Mutating a minibinder against a DUF371 domain-containing protein

Target, a DUF371 domain-containing protein: MVQDEIIFYGHPNVRSTHTKTIEITKAPTLSLRGDCIIGVNANKACRDLKPTLKRLLQQADLVVKIEIEVSDLSFAIDARSNSRLSLLNHHDIVIRKSDFVCPRTVAITCNKASSDIPSDIVQLLGKPEMQGLLRIRIE

Starting binder: SEESKKEQYKKAKGVFREFRKQHPPKDYHEFQEFVDMFVAIMNDDDLSDKQLEENVDELIDDIRTFMYRYEPQ

The two are predicted to dock like this:
């Protein structure tokens, strides 16, 4: 079992309404139109992930367990690794329902998008002081 | 098909033009990453017309999401 954790923060413009992706970013800003972004001011992007985890994420078709934790609430996502993942982006982490790959992509073929995140979690992420955790784990 | 590729090229060209207007040279690495992705999609001969459209649409969504992080409120 290998995992990493990413800290991110809420923002008043978090909508979490996108039907295909979930994203966190190191950027401090977010407009209302960024409807897949659930967190800003992240401490890690794809490039910053633990090297042992990155090597596994770059394997073909491993099960990737992803958890979003905010306060006492949590939300689980299942996804897949892929050999095309470069994990080179310096700013973002993106989880995708499709099999589309780019340097911001951490996992593909996931079973949840930002629109699936429960409204109580989304409401908490509307607060800029609210800390969230993204856990990425491969057994 | 060549017709589908022509349509996707036209669609993406407008978005890349918008990106360049909003993001001066310091963001060139991100611009080049998006261009490289588009070229890879267009050169993948195994994609159906539907798959081609879906991949281009997802790329366009990514480009717009990137721009939305930095636009004025």

All structures and binding outcomes here were predicted, with no affinity measurements to back them.

1. The first step made E58Y and D61S in the starting binder. E58 had formed a salt bridge with target R96, hydrogen-bonded to S98 and rested against F100; binder D61 had grazed target H18 and K20. The pair was predicted to impair binding severely. No reliable complex emerged, possibly because tyrosine could not replace the charge pairing with R96.

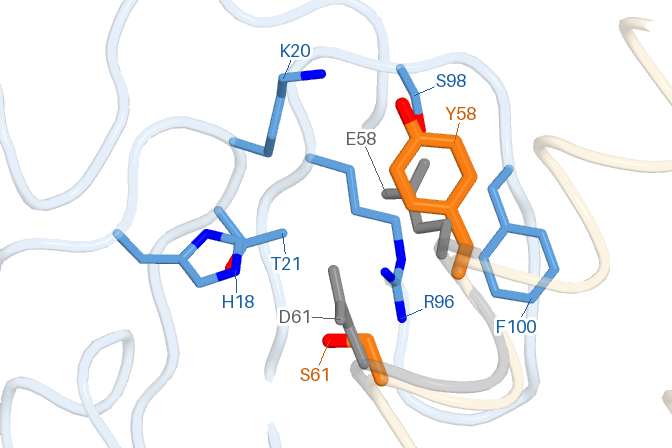
E58Y and D61S near target K20, R96, S98 and F100, with old side chains gray, new ones orange and target residues blue. Dashes in these pictures mark polar contacts in a single prediction; a bond that most other predictions lack is treated as absent in the text.

2. E33D and R69F came next. E33 had touched target P103, while binder R69 had salt-bridged target E23 and D92. The variant ranked far lower than the baseline. Its placement was uncertain, and putting an uncharged ring beside the target's acids was a plausible cause.

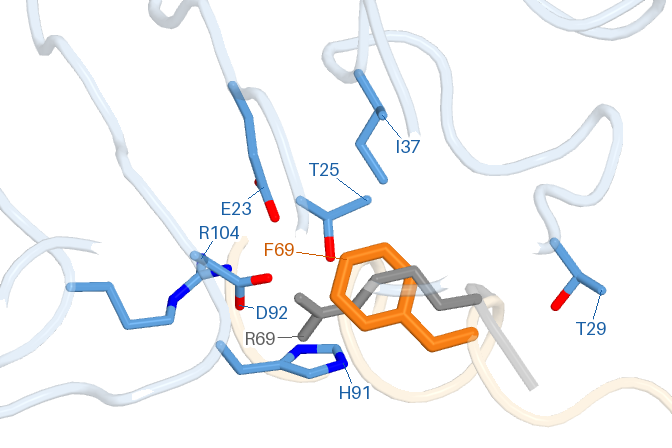
R69F with target E23, I37, D92 and R104.

3. R69W was combined with E71D. Besides its salt bridges, R69 had contacted target T29 and I37; binder E71 had hydrogen-bonded to target S31 and paired with R33. This design came out far behind in the prediction. It yielded no trustworthy contacts, so the lost positive charge, the added bulk and the shorter acid all remained suspects.

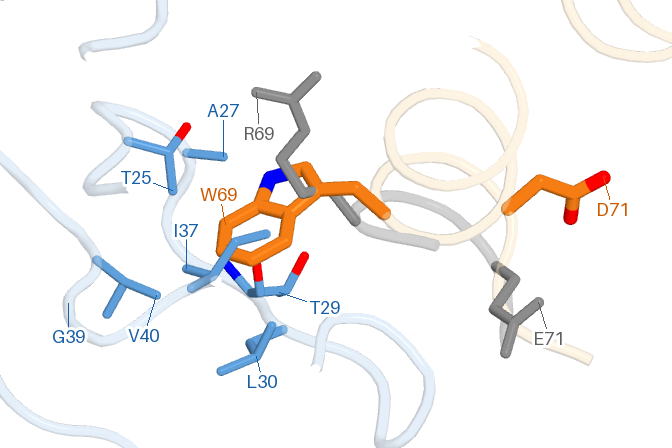
R69W and E71D with target T25, T29, L30 and I37.

4. E58A and Q73N shortened the glutamate facing target R96 and the glutamine bonded to target N13 and the L30 backbone. The result ranked lower. A58 kept only its contact with target F100, and binder N73 only its bond to N13. Binder Y68 also lost its backbone pairing with target S31. These losses apparently outweighed gains elsewhere at target D99 and F100.

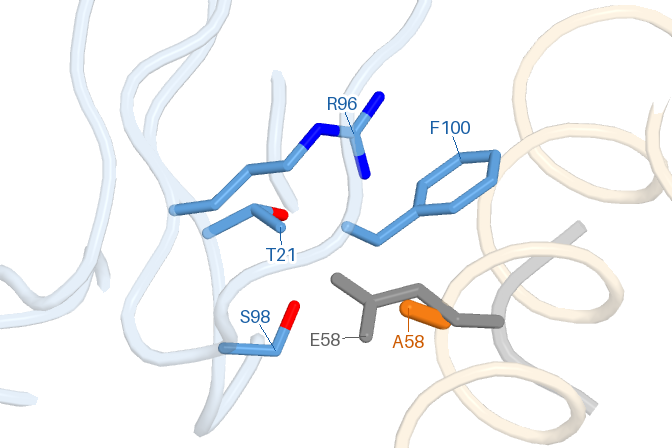
E58A with target R96, S98 and F100.

5. T65K and E71Y replaced a threonine lying against target C36 and I37 and the glutamate engaging target S31 and R33. Together they were predicted to impair binding. The binder could not be placed reliably, perhaps through crowding by lysine or loss of the R33 salt bridge.

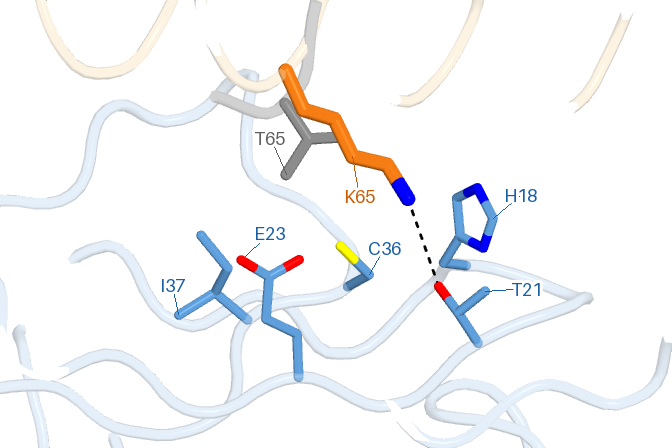
T65K with target E23, C36 and I37.

6. This step introduced N55L and D62S. N55 had brushed target F100, and binder D62 had salt-bridged target R96 and R104. The prediction put the variant behind. Leucine remained marginal, while serine hydrogen-bonded to both arginines, probably a poor substitute for a negative charge.

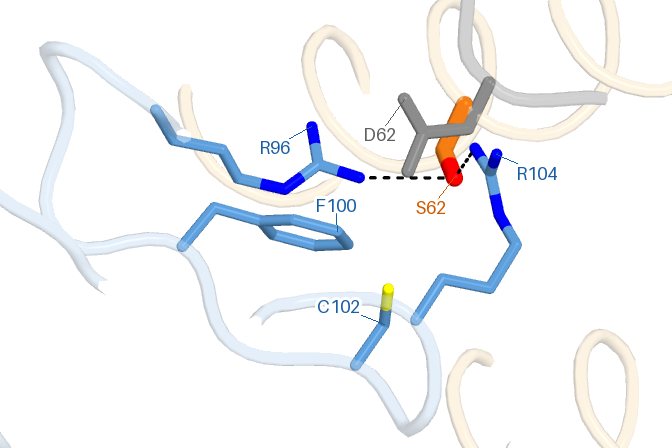
D62S with target R96 and R104.

7. E58Y and L59F changed neighbors that had both leaned on target F100, with the glutamate also holding R96 and S98. The design ranked far lower, leaving the starting binder as the baseline. No dependable binding arrangement appeared. The resemblance to step 1 cast suspicion on E58Y, although it was never tested alone.

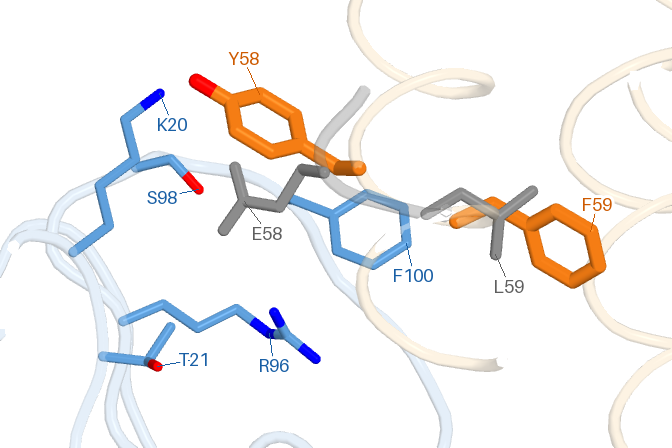
E58Y and L59F with target R96, S98 and F100.

8. Q22K was paired with M37Q. Q22, in the binder's first helix, had lacked a lasting target contact; M37, in the second, had touched target F100 and C102. The mutations were predicted to improve binding, and both entered the baseline. Q37 lay against target C102 and P103, binder I41 reached target F100, and K22 found no steady partner. Repacking around F100 might have helped, but the contacts did not clearly explain the gain.

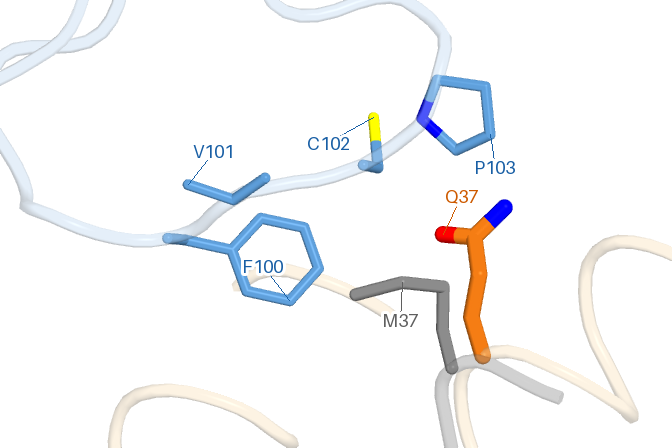
M37Q with target F100, C102 and P103.

9. E30Q and D62A neutralized an acid that by then only skimmed target H91 and another that bridged target R96 and R104. The variant fell far behind in the prediction. It had no credible docked structure. Read alongside step 6, this suggested that the charge of binder D62 mattered.

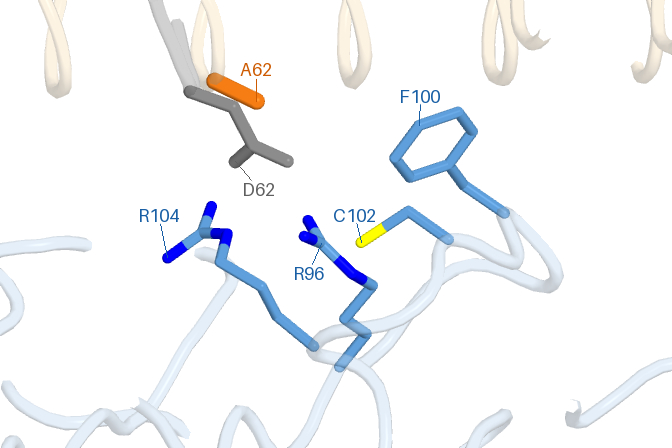
D62A with target R96, F100 and R104.

10. R69K and E71R altered the binder's salt-bridge partners for target E23 and D92 and for target R33, respectively. The combination ranked lower. K69 preserved its salt bridges and touched target I37, but binder R71 merely grazed target S31. Reversing the charge that had paired with R33 seemed the likelier liability.

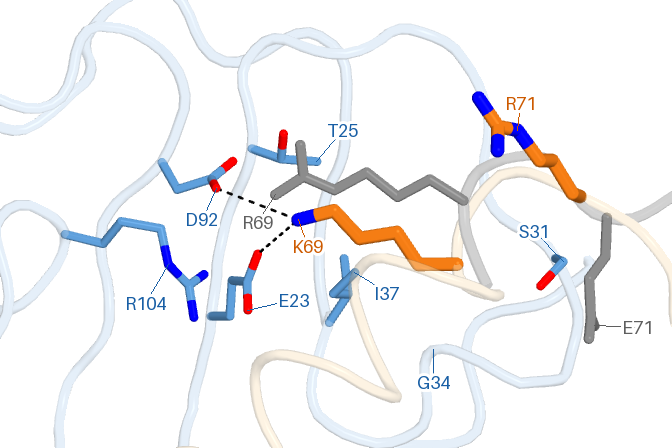
R69K and E71R with target E23, S31, I37 and D92.

11. I41R and E58L replaced residues that had both contacted target F100, the glutamate also bonding to R96 and S98. A large impairment of binding was predicted. The complex was too uncertain to interpret; either a new charge beside the aromatic ring or the missing acid could have been responsible.

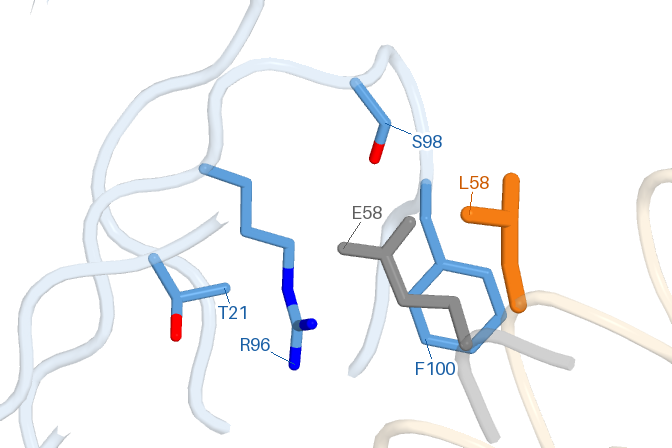
E58L with target R96, S98 and F100.

12. N55H was tried with R69K. N55 had rested on target F100, and binder R69 had paired with target E23 and D92. The design came out far ahead in the prediction and became the baseline. H55 kept the F100 contact and hydrogen-bonded to target D99. K69 retained the salt bridges while settling against target T25 and I37, and binder Y70 and E71 gained packing with target A27 and S31, respectively. A closer fit at both ends of this stretch of the third helix probably helped, though neither mutation was isolated.

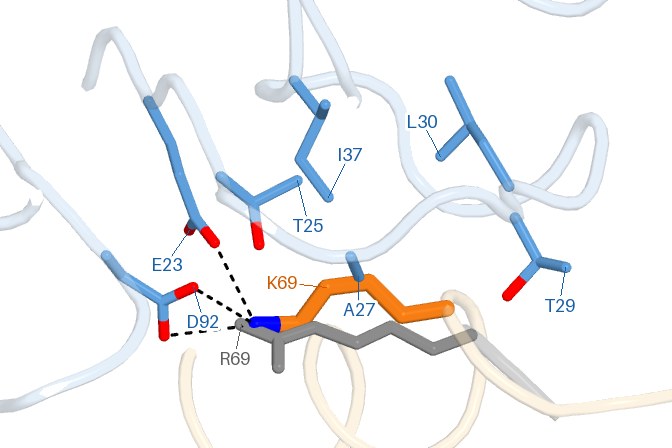
R69K with target E23, T25, I37 and D92.

13. Q51K and T65S changed a glutamine just within reach of target D99 and the threonine against target C36 and I37. Predicted binding was essentially unchanged, and the baseline stayed. K51 salt-bridged D99, while binder S65 traded packing for a hydrogen bond to target E23. Binder Q37 lost target P103, so gains and losses may have balanced.

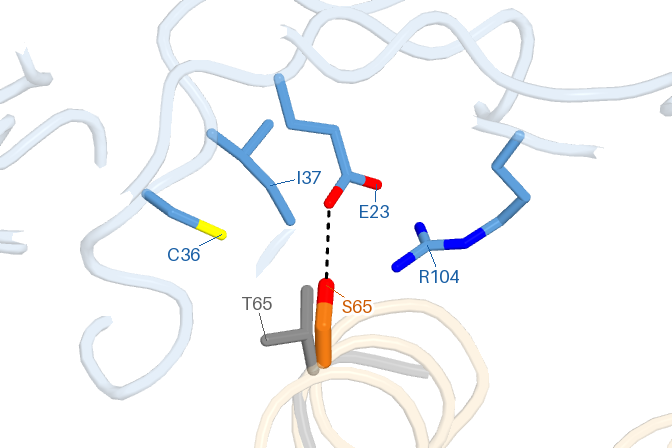
T65S with target E23, C36 and I37.

14. E58D and T65S trimmed the side chains facing target R96, S98 and F100 and target C36 and I37. The variant ranked about level and was not kept. D58 still contacted S98 and F100 but switched its salt bridge to target K20, and binder S65 again bonded to target E23. A shorter acid seemed tolerable because another positive partner lay nearby.

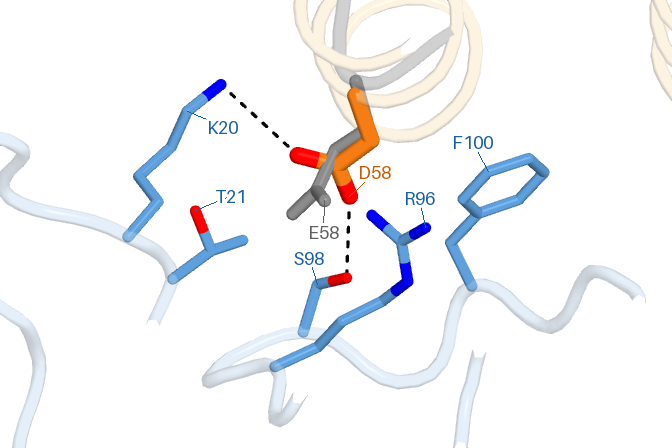
E58D with target K20, R96, S98 and F100.

15. K69L and Y70M replaced the lysine paired with target E23 and D92 and the tyrosine touching target A27. They were predicted to impair binding greatly. L69 kept only target I37, binder M70 had no stable contact, and binder Y68 lost its backbone pairing with target S31. Nonpolar contact apparently could not make up for the salt bridges.

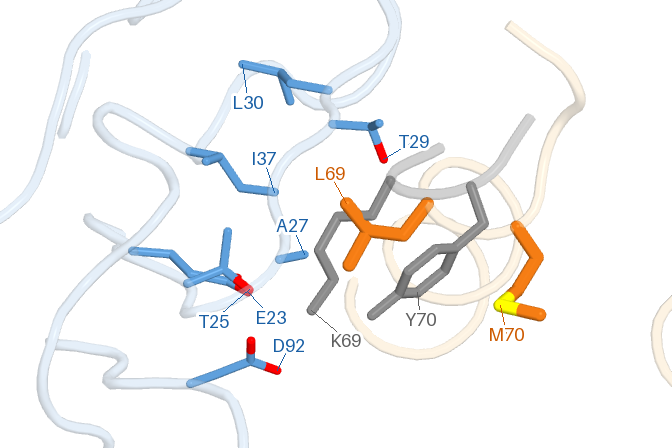
K69L and Y70M with target E23, A27, I37 and D92.

16. D57W accompanied K69N. D57 had scarcely reached target K20, whereas binder K69 had engaged target E23, D92, T25, T29 and I37. The design ranked lower and was set aside. W57 lay against K20, and binder N69 turned to target L30 and S31, which probably did not offset the lost charge pairing.

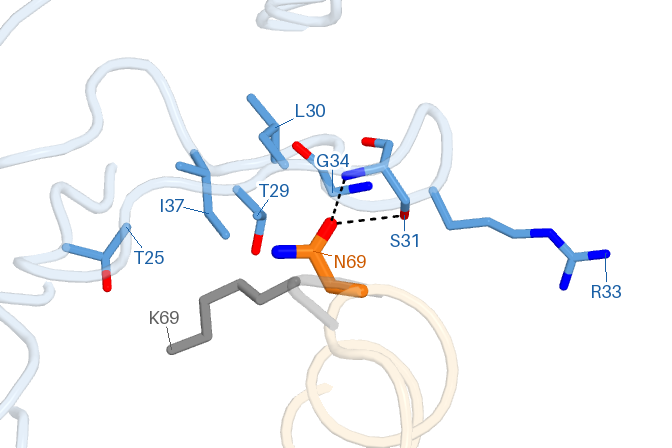
K69N with target T25, L30, S31 and I37.

The best design came from step 12, carried Q22K, M37Q, N55H and R69K, and ranked far above the start with a confidently modelled interface.

Final binder: SEESKKEQYKKAKGVFREFRKKHPPKDYHEFQEFVDQFVAIMNDDDLSDKQLEEHVDELIDDIRTFMYKYEPQ

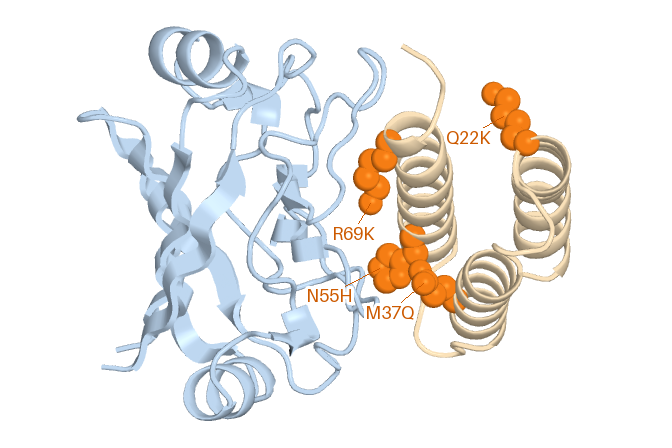
The final complex, with the target pale blue, the binder pale orange and the mutated side chains as orange spheres.

The predictions favored a binder whose third helix matched the target's charges: an acid at 58 for target R96 or K20, aspartate at 62 for target R96 and R104, and a positive residue at 69 for target E23 and D92. The best combination had lysine at 69 with histidine at 55, beside target D99 and F100. In the following loop, glutamate at 71 suited target S31 and R33.

Around these charges, the favored design packed Q37 and I41 against the target's F100–P103 loop and paired the Y68 backbone with target S31. Binder position 65 accepted a small hydroxyl side chain, threonine or serine. Because mutations always came in pairs, these preferences remained inferences, but the predictions consistently disfavored designs that removed the charge at binder 58, 62 or 69 or replaced E71.